Nanobody replacements against a Paraburkholderia carrier domain

The target was a carrier domain-containing protein from Paraburkholderia, possibly one domain of a longer chain. Carrier domains typically hold their cargo on a flexible arm attached to a serine.

Target sequence: MTDFAVSIPVFTEQKGKRHTMRERIIKIIWSAIDRENDLRDTPIDVSAGEDTQLYGLNGQVDSLGLVSLVVEVESEIERKLGASVTLVSDRAMSARRSPFATIASLADYALSLTSEVTGV

The site combined helical residues, among them R35, S63, L64, L66, V67, S68, V71, E78, D90, A92 and M93, with loop residues including Y55, S84, V85, T86, V88, S89, S98, P99 and F100. Much of it was greasy, with a few charges around it. The binder was a nanobody of 118 residues, numbered here sequentially along its chain.

Starting binder sequence: QVQLQESGGGLVQAGGSLRLSCAASAAIPRDYVMGWYRQAPGKERAAAAAANGGGSTIAADSVKGRFTISRDNAKNTVYLQMNSLKPEDTAVYYCAAHTFRGGLYIYWGQGTQVTVSS

This is the structural model for those sequences.
């Protein structure tokens, strides 16, 4: 089947755009940040896109905000993707680079854990 | 390295209250985030509440308004006040200390059982 036209009635991309797992995780992270911003006096500025700084030097969230954000992302990955992952773990501590520094690093970390659970 | 020991769990009727305590073996650094997680039968361990050294707290949506975390730095103790308990709150509750030196790491307590009967 083809990904032709905006709304192809069959299987392909034009029936509705299919998102990669990474894109779905990015959307989950965006939604979690949006919810976190409802609680903040100074919203997390996402204008840098995936390079948005989260935790660490020049990060926009403190340690409590990081825990809050990660817990929400875990919950949404389970609900939307069917994968039970734990982002706050010894594996995160042993990573060469902090997985919590940016939206990109968090997404890549979450993707790797989700792929392990789903076998993809 | 801090060691954590929970107490205060038990059997309680729906609508009741419990207060969990978590004693730390040493002073809890102010930059640690202290938390309570729970693991219900057949589920993954999930965060219920957390607090920083400055007294700011968060709670999971499922327990907001019913559970309150507090932290007594003078006693090296963290509490979870659980009100309006429901059968779905039945779980093993774990105290956790989140450290942020070189990333994020968690020290876990051994857990305490909370059972809420209908």
């Amino acid at each position: 089947m083809t990904d032709f036209a905006v709304s192809i009635p069959v299987f392909t991309e034009q029936k509705g755009k299919r998102h990669t797992m990474r894109e779905r995780i990015i959307k989950i992270i965006w939604s979690a940040i949006d919810r976190e911003n409802d609680l903040r006096d100074t919203p997390i500025d996402v204008s840098a896109g995936e390079d948005t700084q989260l935790y660490g030097l020049n990060g926009q969230v403190d340690s409590l905000g990081l825990v809050s954000l990660v817990v929400e992302v875990e919950s949404e990955i389970e609900r939307k993707l069917g994968a039970s992952v734990t982002l706050v773990s010894d594996r995160a501590m042993s990573a060469r680079r902090s997985p919590f520094a940016t939206i990109a690093s968090l997404a890549d970390y979450a993707l790797s854990l989700t792929s392990e659970v789903t076998g993809v | 390295q801090v060691q954590l020991q929970e107490s205060g769990g038990g059997l309680v009727q729906a609508g009741g209250s419990l207060r969990l305590s978590c004693a730390a073996s040493a002073a809890i650094p102010r930059d640690y985030v202290m938390g309570w997680y729970r693991q219900a039968p057949g589920k993954e361990r999930a965060a219920a509440a957390a607090a920083n050294g400055g007294g700011s707290t968060i709670a999971a949506d499922s327990v907001k308004g019913r559970f309150t975390i507090s932290r007594d730095n003078a006693k090296n103790t963290v509490y979870l006040q659980m009100n309006s308990l429901k059968p779905e709150d039945t779980a093993v509750y774990y105290c956790a200390a989140h450290t942020f030196r070189g990333g994020l790491y968690i020290y876990w307590g051994q857990g305490t059982q909370v059972t809420v009967s209908s």

In the starting model, binder V33 in CDR1 and N52 and I58 in CDR2 met the helix around target L64. In CDR3, H98, F100, L104, Y105 and I106 covered target residues from Y55 to F100. In the framework, D61 formed a salt bridge with target R35, E44 lay against S84, and A47 lay against V71. Structures and outcomes alike were computed, with binding judged from modelled complexes and never measured.

The first design was I58E/G102K/I106A. I58 had rested on target L64 and S68, and I106 on V88, while G102 had no steady contact. The combination was predicted to be deleterious, and the starting binder stayed the current lead. The model settled on no trustworthy placement for the new side chains. A likely reason is that E58 put a negative charge where a greasy side chain had met L64, though the three replacements were not separated.

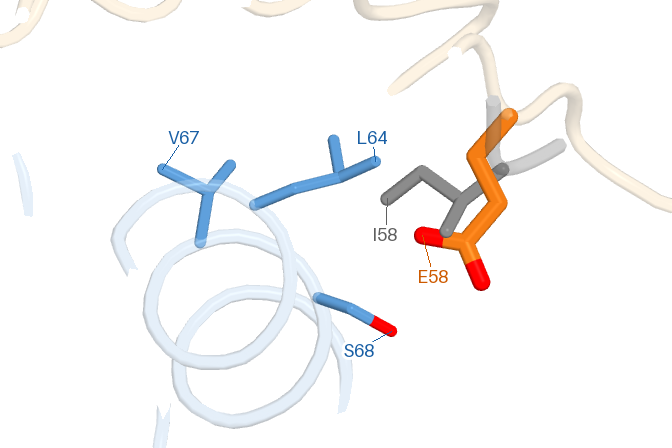
I58E, with the old side chain in gray, the new one in orange and target residues L64, V67 and S68 in blue. Here and below, any dashes link polar atoms that lie close in one sampled model; only those that persist from model to model count as bonds in the text.

The next design, V33M/N52L/Y105K, also began from the starting binder. V33 had touched target S63 and L64, N52 had touched L64, and Y105 had lain on D90 and M93. It came out behind in the prediction and was not carried forward. None of the three new side chains had a reliable pose. K105 gave up an aromatic ring beside M93, which may have hurt, but the longer M33 and L52 could equally be to blame.

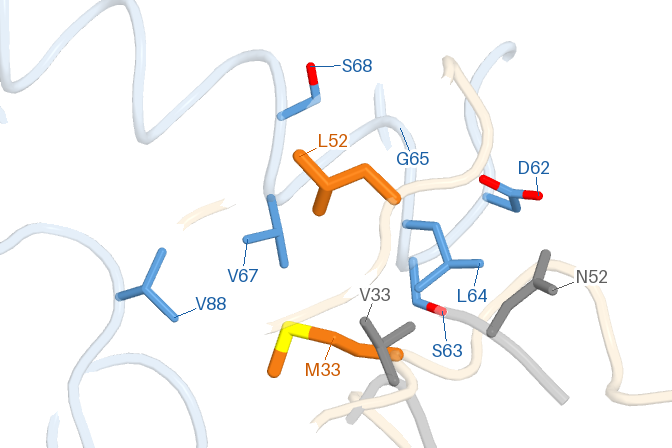
V33M and N52L near target residues D62, S63, L64, G65, V67, S68 and V88.

T57P/Y105F followed. T57 had made only a glancing contact with target L64, and Y105 still lay on D90 and M93. This pair was predicted to bind more weakly, so the lead did not change. Neither P57 nor F105 was placed with confidence. The contacts do not explain the drop; proline's rigidity in CDR2 is one possibility, but the pair was never split.

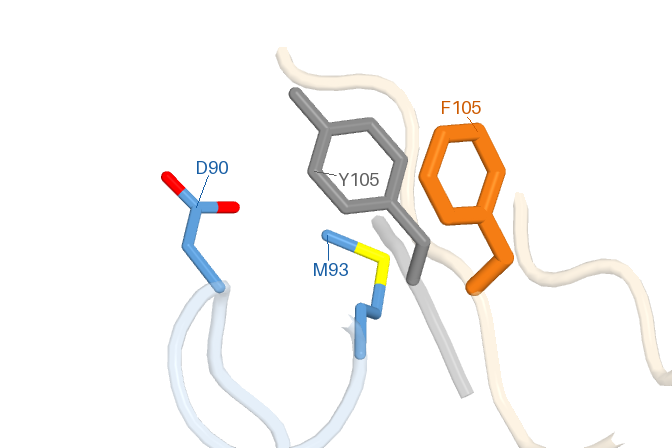
Y105F beside target residues D90 and M93.

Design four was N52D/I106V, touching a CDR2 residue that had rested on target L64 and a CDR3 residue that had rested on V88. Predicted affinity rose, and both replacements were carried into the current lead. D52 kept only a light touch on L64, while V106 held on to V88. Elsewhere, binder V33 and F100 both reached V67. That extra greasy contact may account for the gain, but the model does not say which replacement brought it.

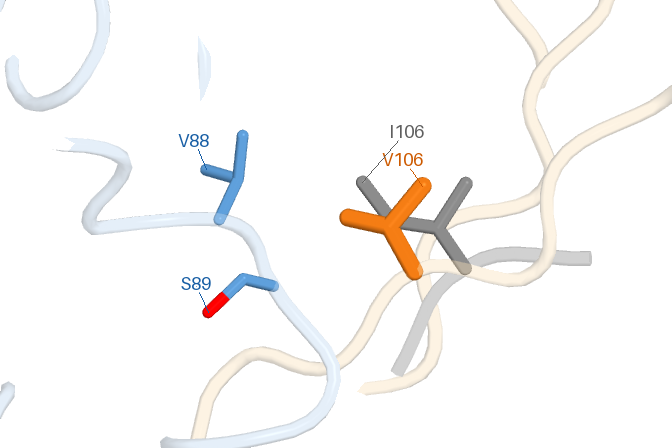
I106V beside target residues V88 and S89.

From that lead came H98I/V106I, the second replacement restoring the original isoleucine. H98 had sat against target V67, and V106 against V88. The pair came out ahead in the prediction and became the current lead. I98 now rested on V88, and I106 covered both V88 and S89. Binder F100 also met the target's F100, binder L104 met A92, and the backbone of binder R45 hydrogen-bonded to T86. Two larger aliphatic side chains probably suited this greasy patch better, though their shares are unknown.

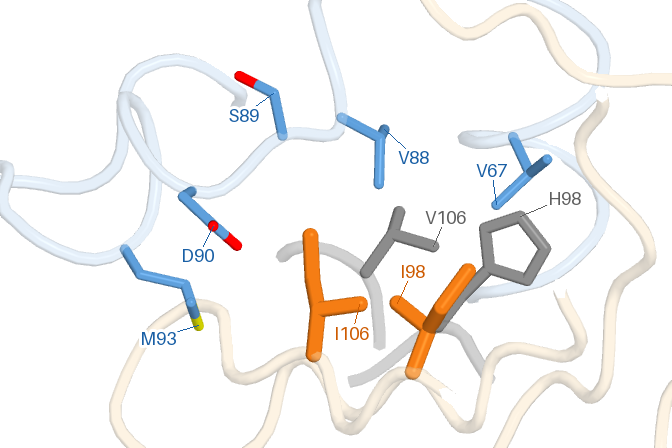
V106I and H98I near target residues V67, V88, S89, D90 and M93.

A single replacement came next: F100S, in CDR3. Binder F100 had been touching target Y55, S63, L66, V67 and F100. The predicted effect was strongly negative, and the lead stood. S100 only grazed Y55 and S63, and the model also lost E44 against S84, the D61 salt bridge with R35, and I98 against V88. With nothing else altered, the loss can be assigned to this position. Serine is presumably too small and polar to fill the space of a large aromatic ring.

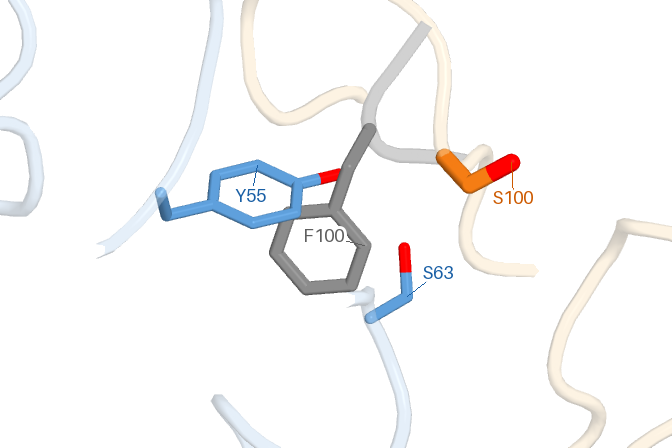
F100S near target residues Y55 and S63, with the old binder laid onto the new pose.

Y105I was also tested alone. By this stage Y105 touched only target M93. The replacement was predicted to be beneficial and joined the current lead, even though I105 made a slighter contact with M93 than tyrosine had. The listed contacts therefore do not explain the improvement.

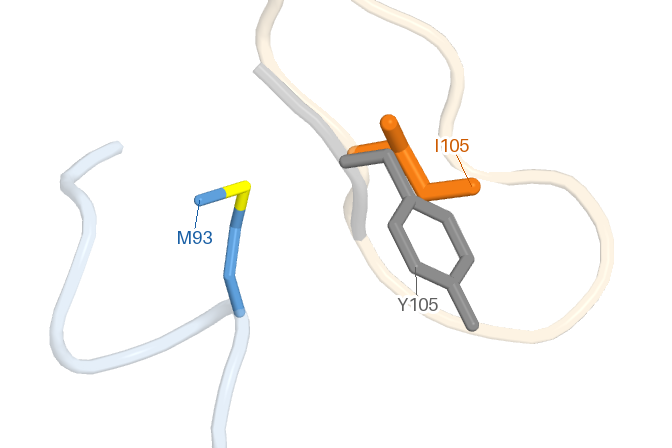
Y105I beside target residue M93.

V33A/I98V/F100R altered three contact residues together. V33 had touched target S63, L64 and V67; I98 had touched V88; and binder F100 had spanned Y55, S63, L66, V67, V88 and F100. The design was predicted to bind far more weakly and was dropped. No confident pose emerged for any of the three. R100 would bring a positive charge into a largely greasy pocket, a plausible cause, while A33 and V98 also removed bulk.

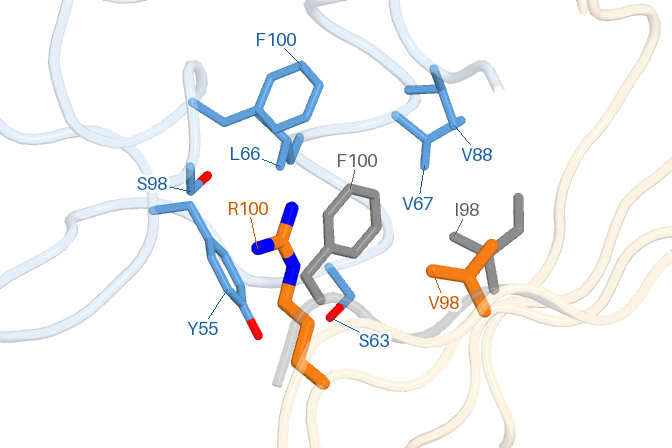
F100R and I98V near target residues Y55, S63, L66, V67, V88, S98 and F100, with the variant laid onto the earlier design's pose.

I58W/T99N/L104I mixed CDR2 and CDR3. I58 had rested on target L64 and S68, L104 on V88, A92, M93 and F100, and T99 on nothing steadily. Predicted affinity rose, and all three replacements entered the current lead. W58 now lay across V67, S68 and V71, and I104 kept A92, M93 and F100 but gave up V88. N99 still had no steady contact. Binder Y37 picked up V88, while V33 lost V67. The broad tryptophan ring may have covered more of the helix, but the three were not tested apart.

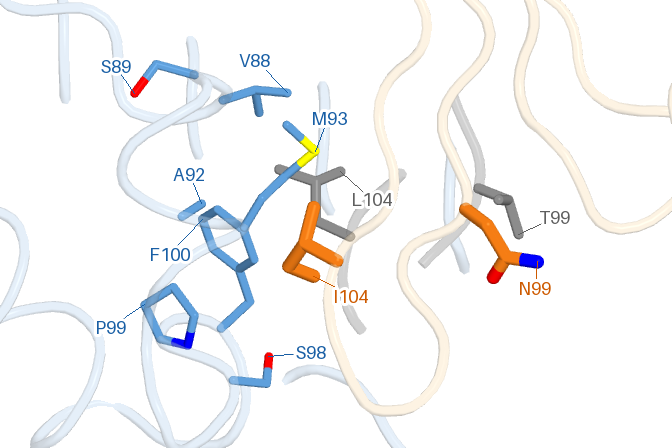
L104I and T99N near target residues V88, S89, A92, M93, S98, P99 and F100.

D52L/I104F tested greasy side chains at both positions. D52 had rested on target L64, and I104 on A92, M93 and F100. The pair fell far behind the lead in the prediction and was set aside. Neither new side chain had a dependable pose. Phenylalanine may be too bulky for the space at 104, but L52 could have contributed.

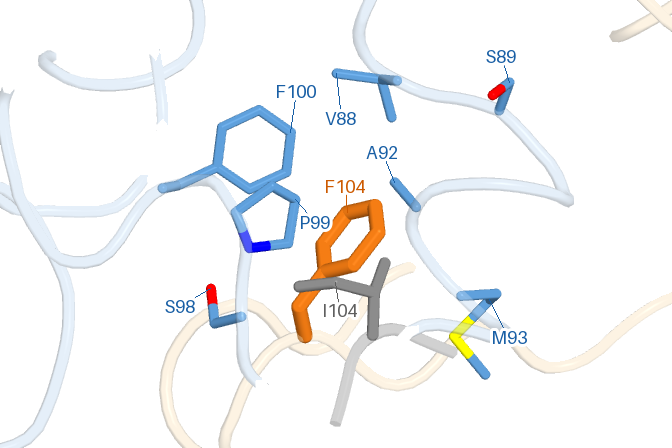
I104F near target residues V88, S89, A92, M93, S98, P99 and F100.

F100S/I106Y returned to two CDR3 positions. Binder F100 was again touching target Y55, S63, L66, V67, V88 and F100, and I106 was touching V88, S89 and M93. The prediction was strongly deleterious, leaving the lead as it was. Both new side chains lacked a confident placement. S100 again removed the large ring, in keeping with its earlier effect alone; what Y106 added cannot be told.

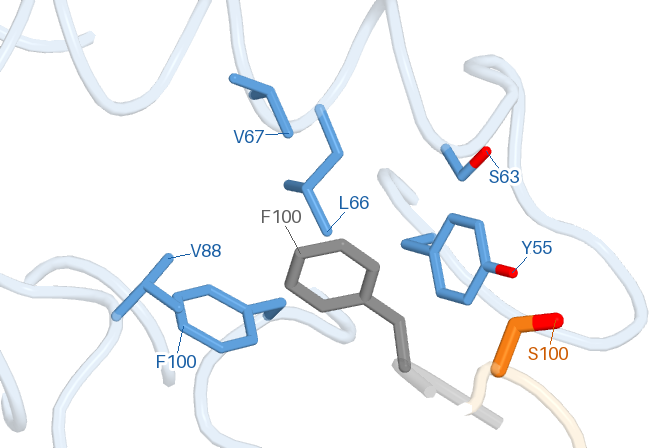
F100S near target residues Y55, S63, L66, V67, V88 and F100, with the variant laid onto the earlier design's pose.

A51V/D52V/T57S stayed within CDR2. D52 had rested on target L64, with A51 and T57 at its margin. The design was predicted to bind more weakly, and none of it was kept. All three new side chains made much the same contacts as before, but binder V33 lost L64. The added bulk may have shifted the neighboring loop slightly, though the contacts do not settle it.

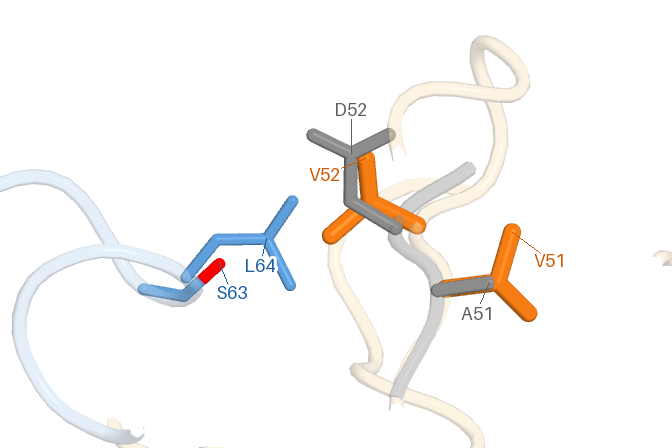
D52V and A51V near target residues S63 and L64.

D52N/I104T put the original asparagine back at 52 and a small, partly polar residue at 104. D52 had touched target L64, and I104 had touched A92, M93 and F100. Predicted affinity fell sharply, and the lead held. N52 still met L64, but T104 kept only A92. The lost greasy contact at 104 is the likelier reason, without excluding a part for N52.

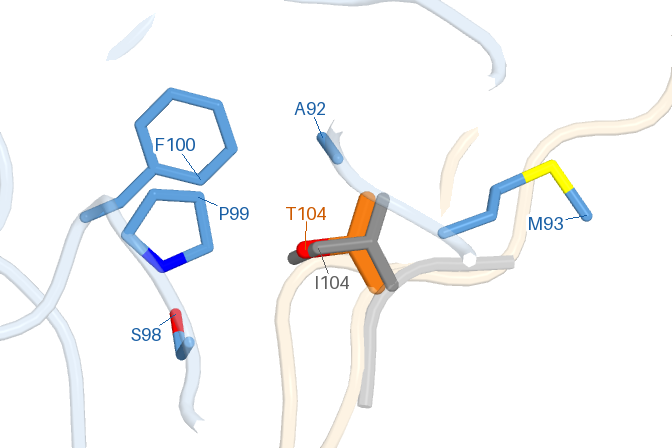
I104T near target residues A92, M93, S98, P99 and F100.

I104E/I106V altered two neighboring greasy contacts, I104 on target A92, M93 and F100, and I106 on V88, S89 and M93. The pair came out behind in the prediction and was not adopted. E104 barely reached M93, while V106 kept V88 and S89. Binder A50 gained V67, and the backbone of binder F100 hydrogen-bonded to S98, yet these did not compensate. A charge at 104 probably fits poorly among greasy neighbors.

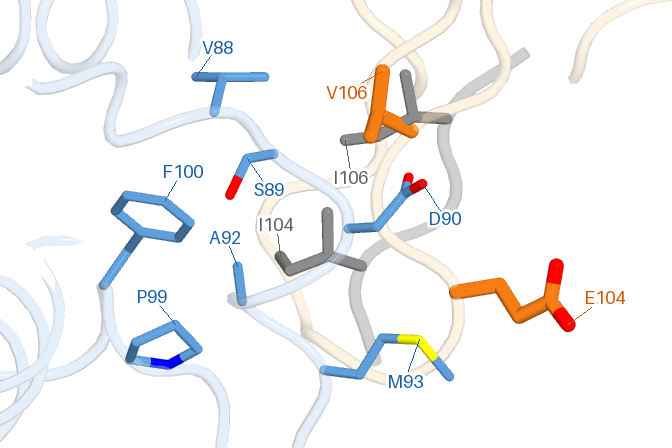
I106V and I104E near target residues V88, S89, D90, A92, M93, P99 and F100.

T57D/I104V paired a residue at the edge of target L64 with I104, still resting on A92, M93 and F100. The predicted effect was neutral, and the lead was left unchanged. V104 kept all three contacts and D57 stayed marginal, though binder F100 lost S63. Valine is slightly smaller than isoleucine but just as greasy, which may be why little changed.

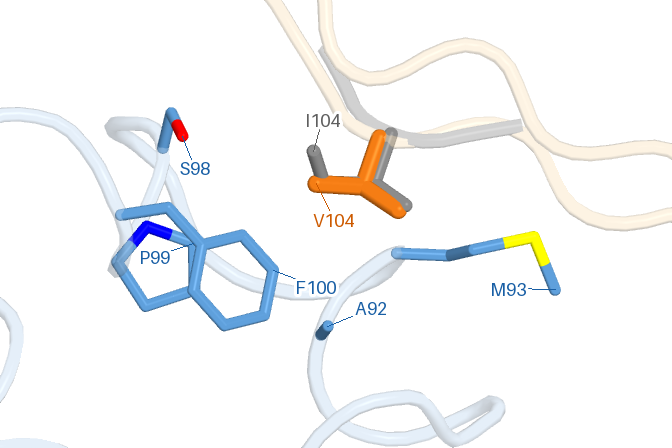
I104V, from the design that also carried T57D, near target residues A92, M93, S98, P99 and F100.

S56G/I104V used the same valine with a different CDR2 partner. S56 had only brushed target L64, and I104 had its usual three contacts. It too was predicted to be about level with the lead, and it was not carried forward. G56 still brushed L64, and V104 again held A92, M93 and F100, consistent with a greasy, branched side chain being sufficient there.

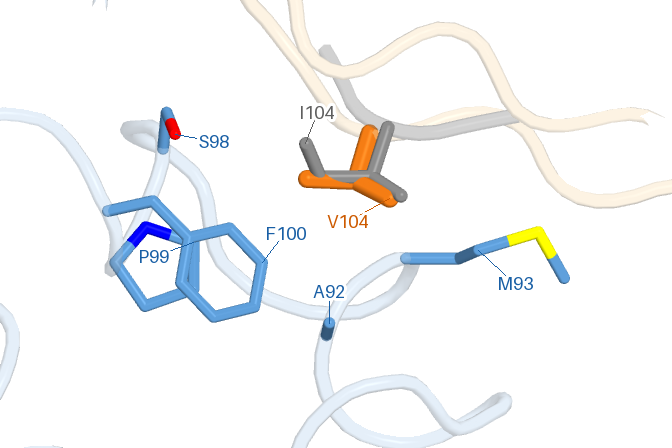
I104V, from the design that also carried S56G, near target residues A92, M93, S98, P99 and F100.

The overall best was therefore the lead formed by I58W/T99N/L104I on top of the earlier gains. Relative to the starting binder it carried N52D, I58W, H98I, T99N, L104I and Y105I, and it was predicted to bind far more tightly, with a confident modelled interface.

Final binder sequence: QVQLQESGGGLVQAGGSLRLSCAASAAIPRDYVMGWYRQAPGKERAAAAAADGGGSTWAADSVKGRFTISRDNAKNTVYLQMNSLKPEDTAVYYCAAINFRGGIIIYWGQGTQVTVSS

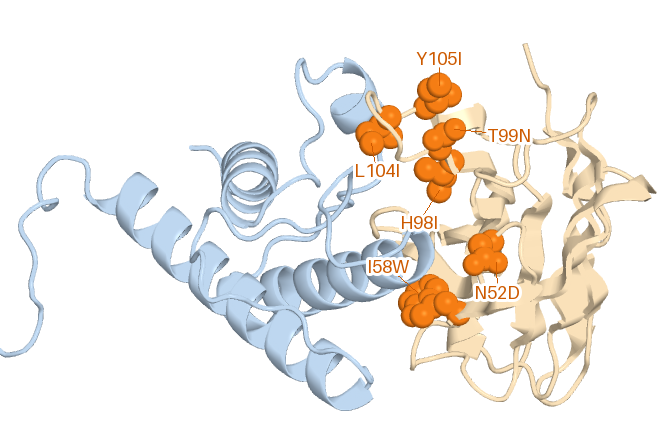
The whole final complex, with the target in pale blue, the binder in pale orange and the side chains that differ from the start as orange spheres.

What the predictions favor is a greasy CDR3 surface with one large aromatic ring at its center. Binder F100 is the clearest case: serine alone cost a great deal, and arginine failed in company. Position 104 favors isoleucine or valine against target A92, M93 and F100; threonine, glutamate and phenylalanine all fared worse there, though always with a partner. Position 106 favors isoleucine or valine against V88, while alanine and tyrosine appeared only in losing combinations. Isoleucine at 98 also suits V88, and isoleucine at 105 helped on its own for reasons the contacts leave open.

In CDR2, tryptophan at 58 is favored over the helix at V67, S68 and V71, and glutamate there looks risky, both judged from mixed designs. Aspartate at 52 belongs to the best design, but its own effect was never isolated. Valine at 33 is worth keeping beside S63 and L64, since methionine and alanine appeared only in designs that fell behind. Around the rim, the final model pairs binder D61 with R35 and K43 with E78, and W108 hydrogen-bonds to D90; these were never varied, so keeping them is a precaution. The main things to avoid are charged or small polar side chains in the greasy center, and extra bulk at 104.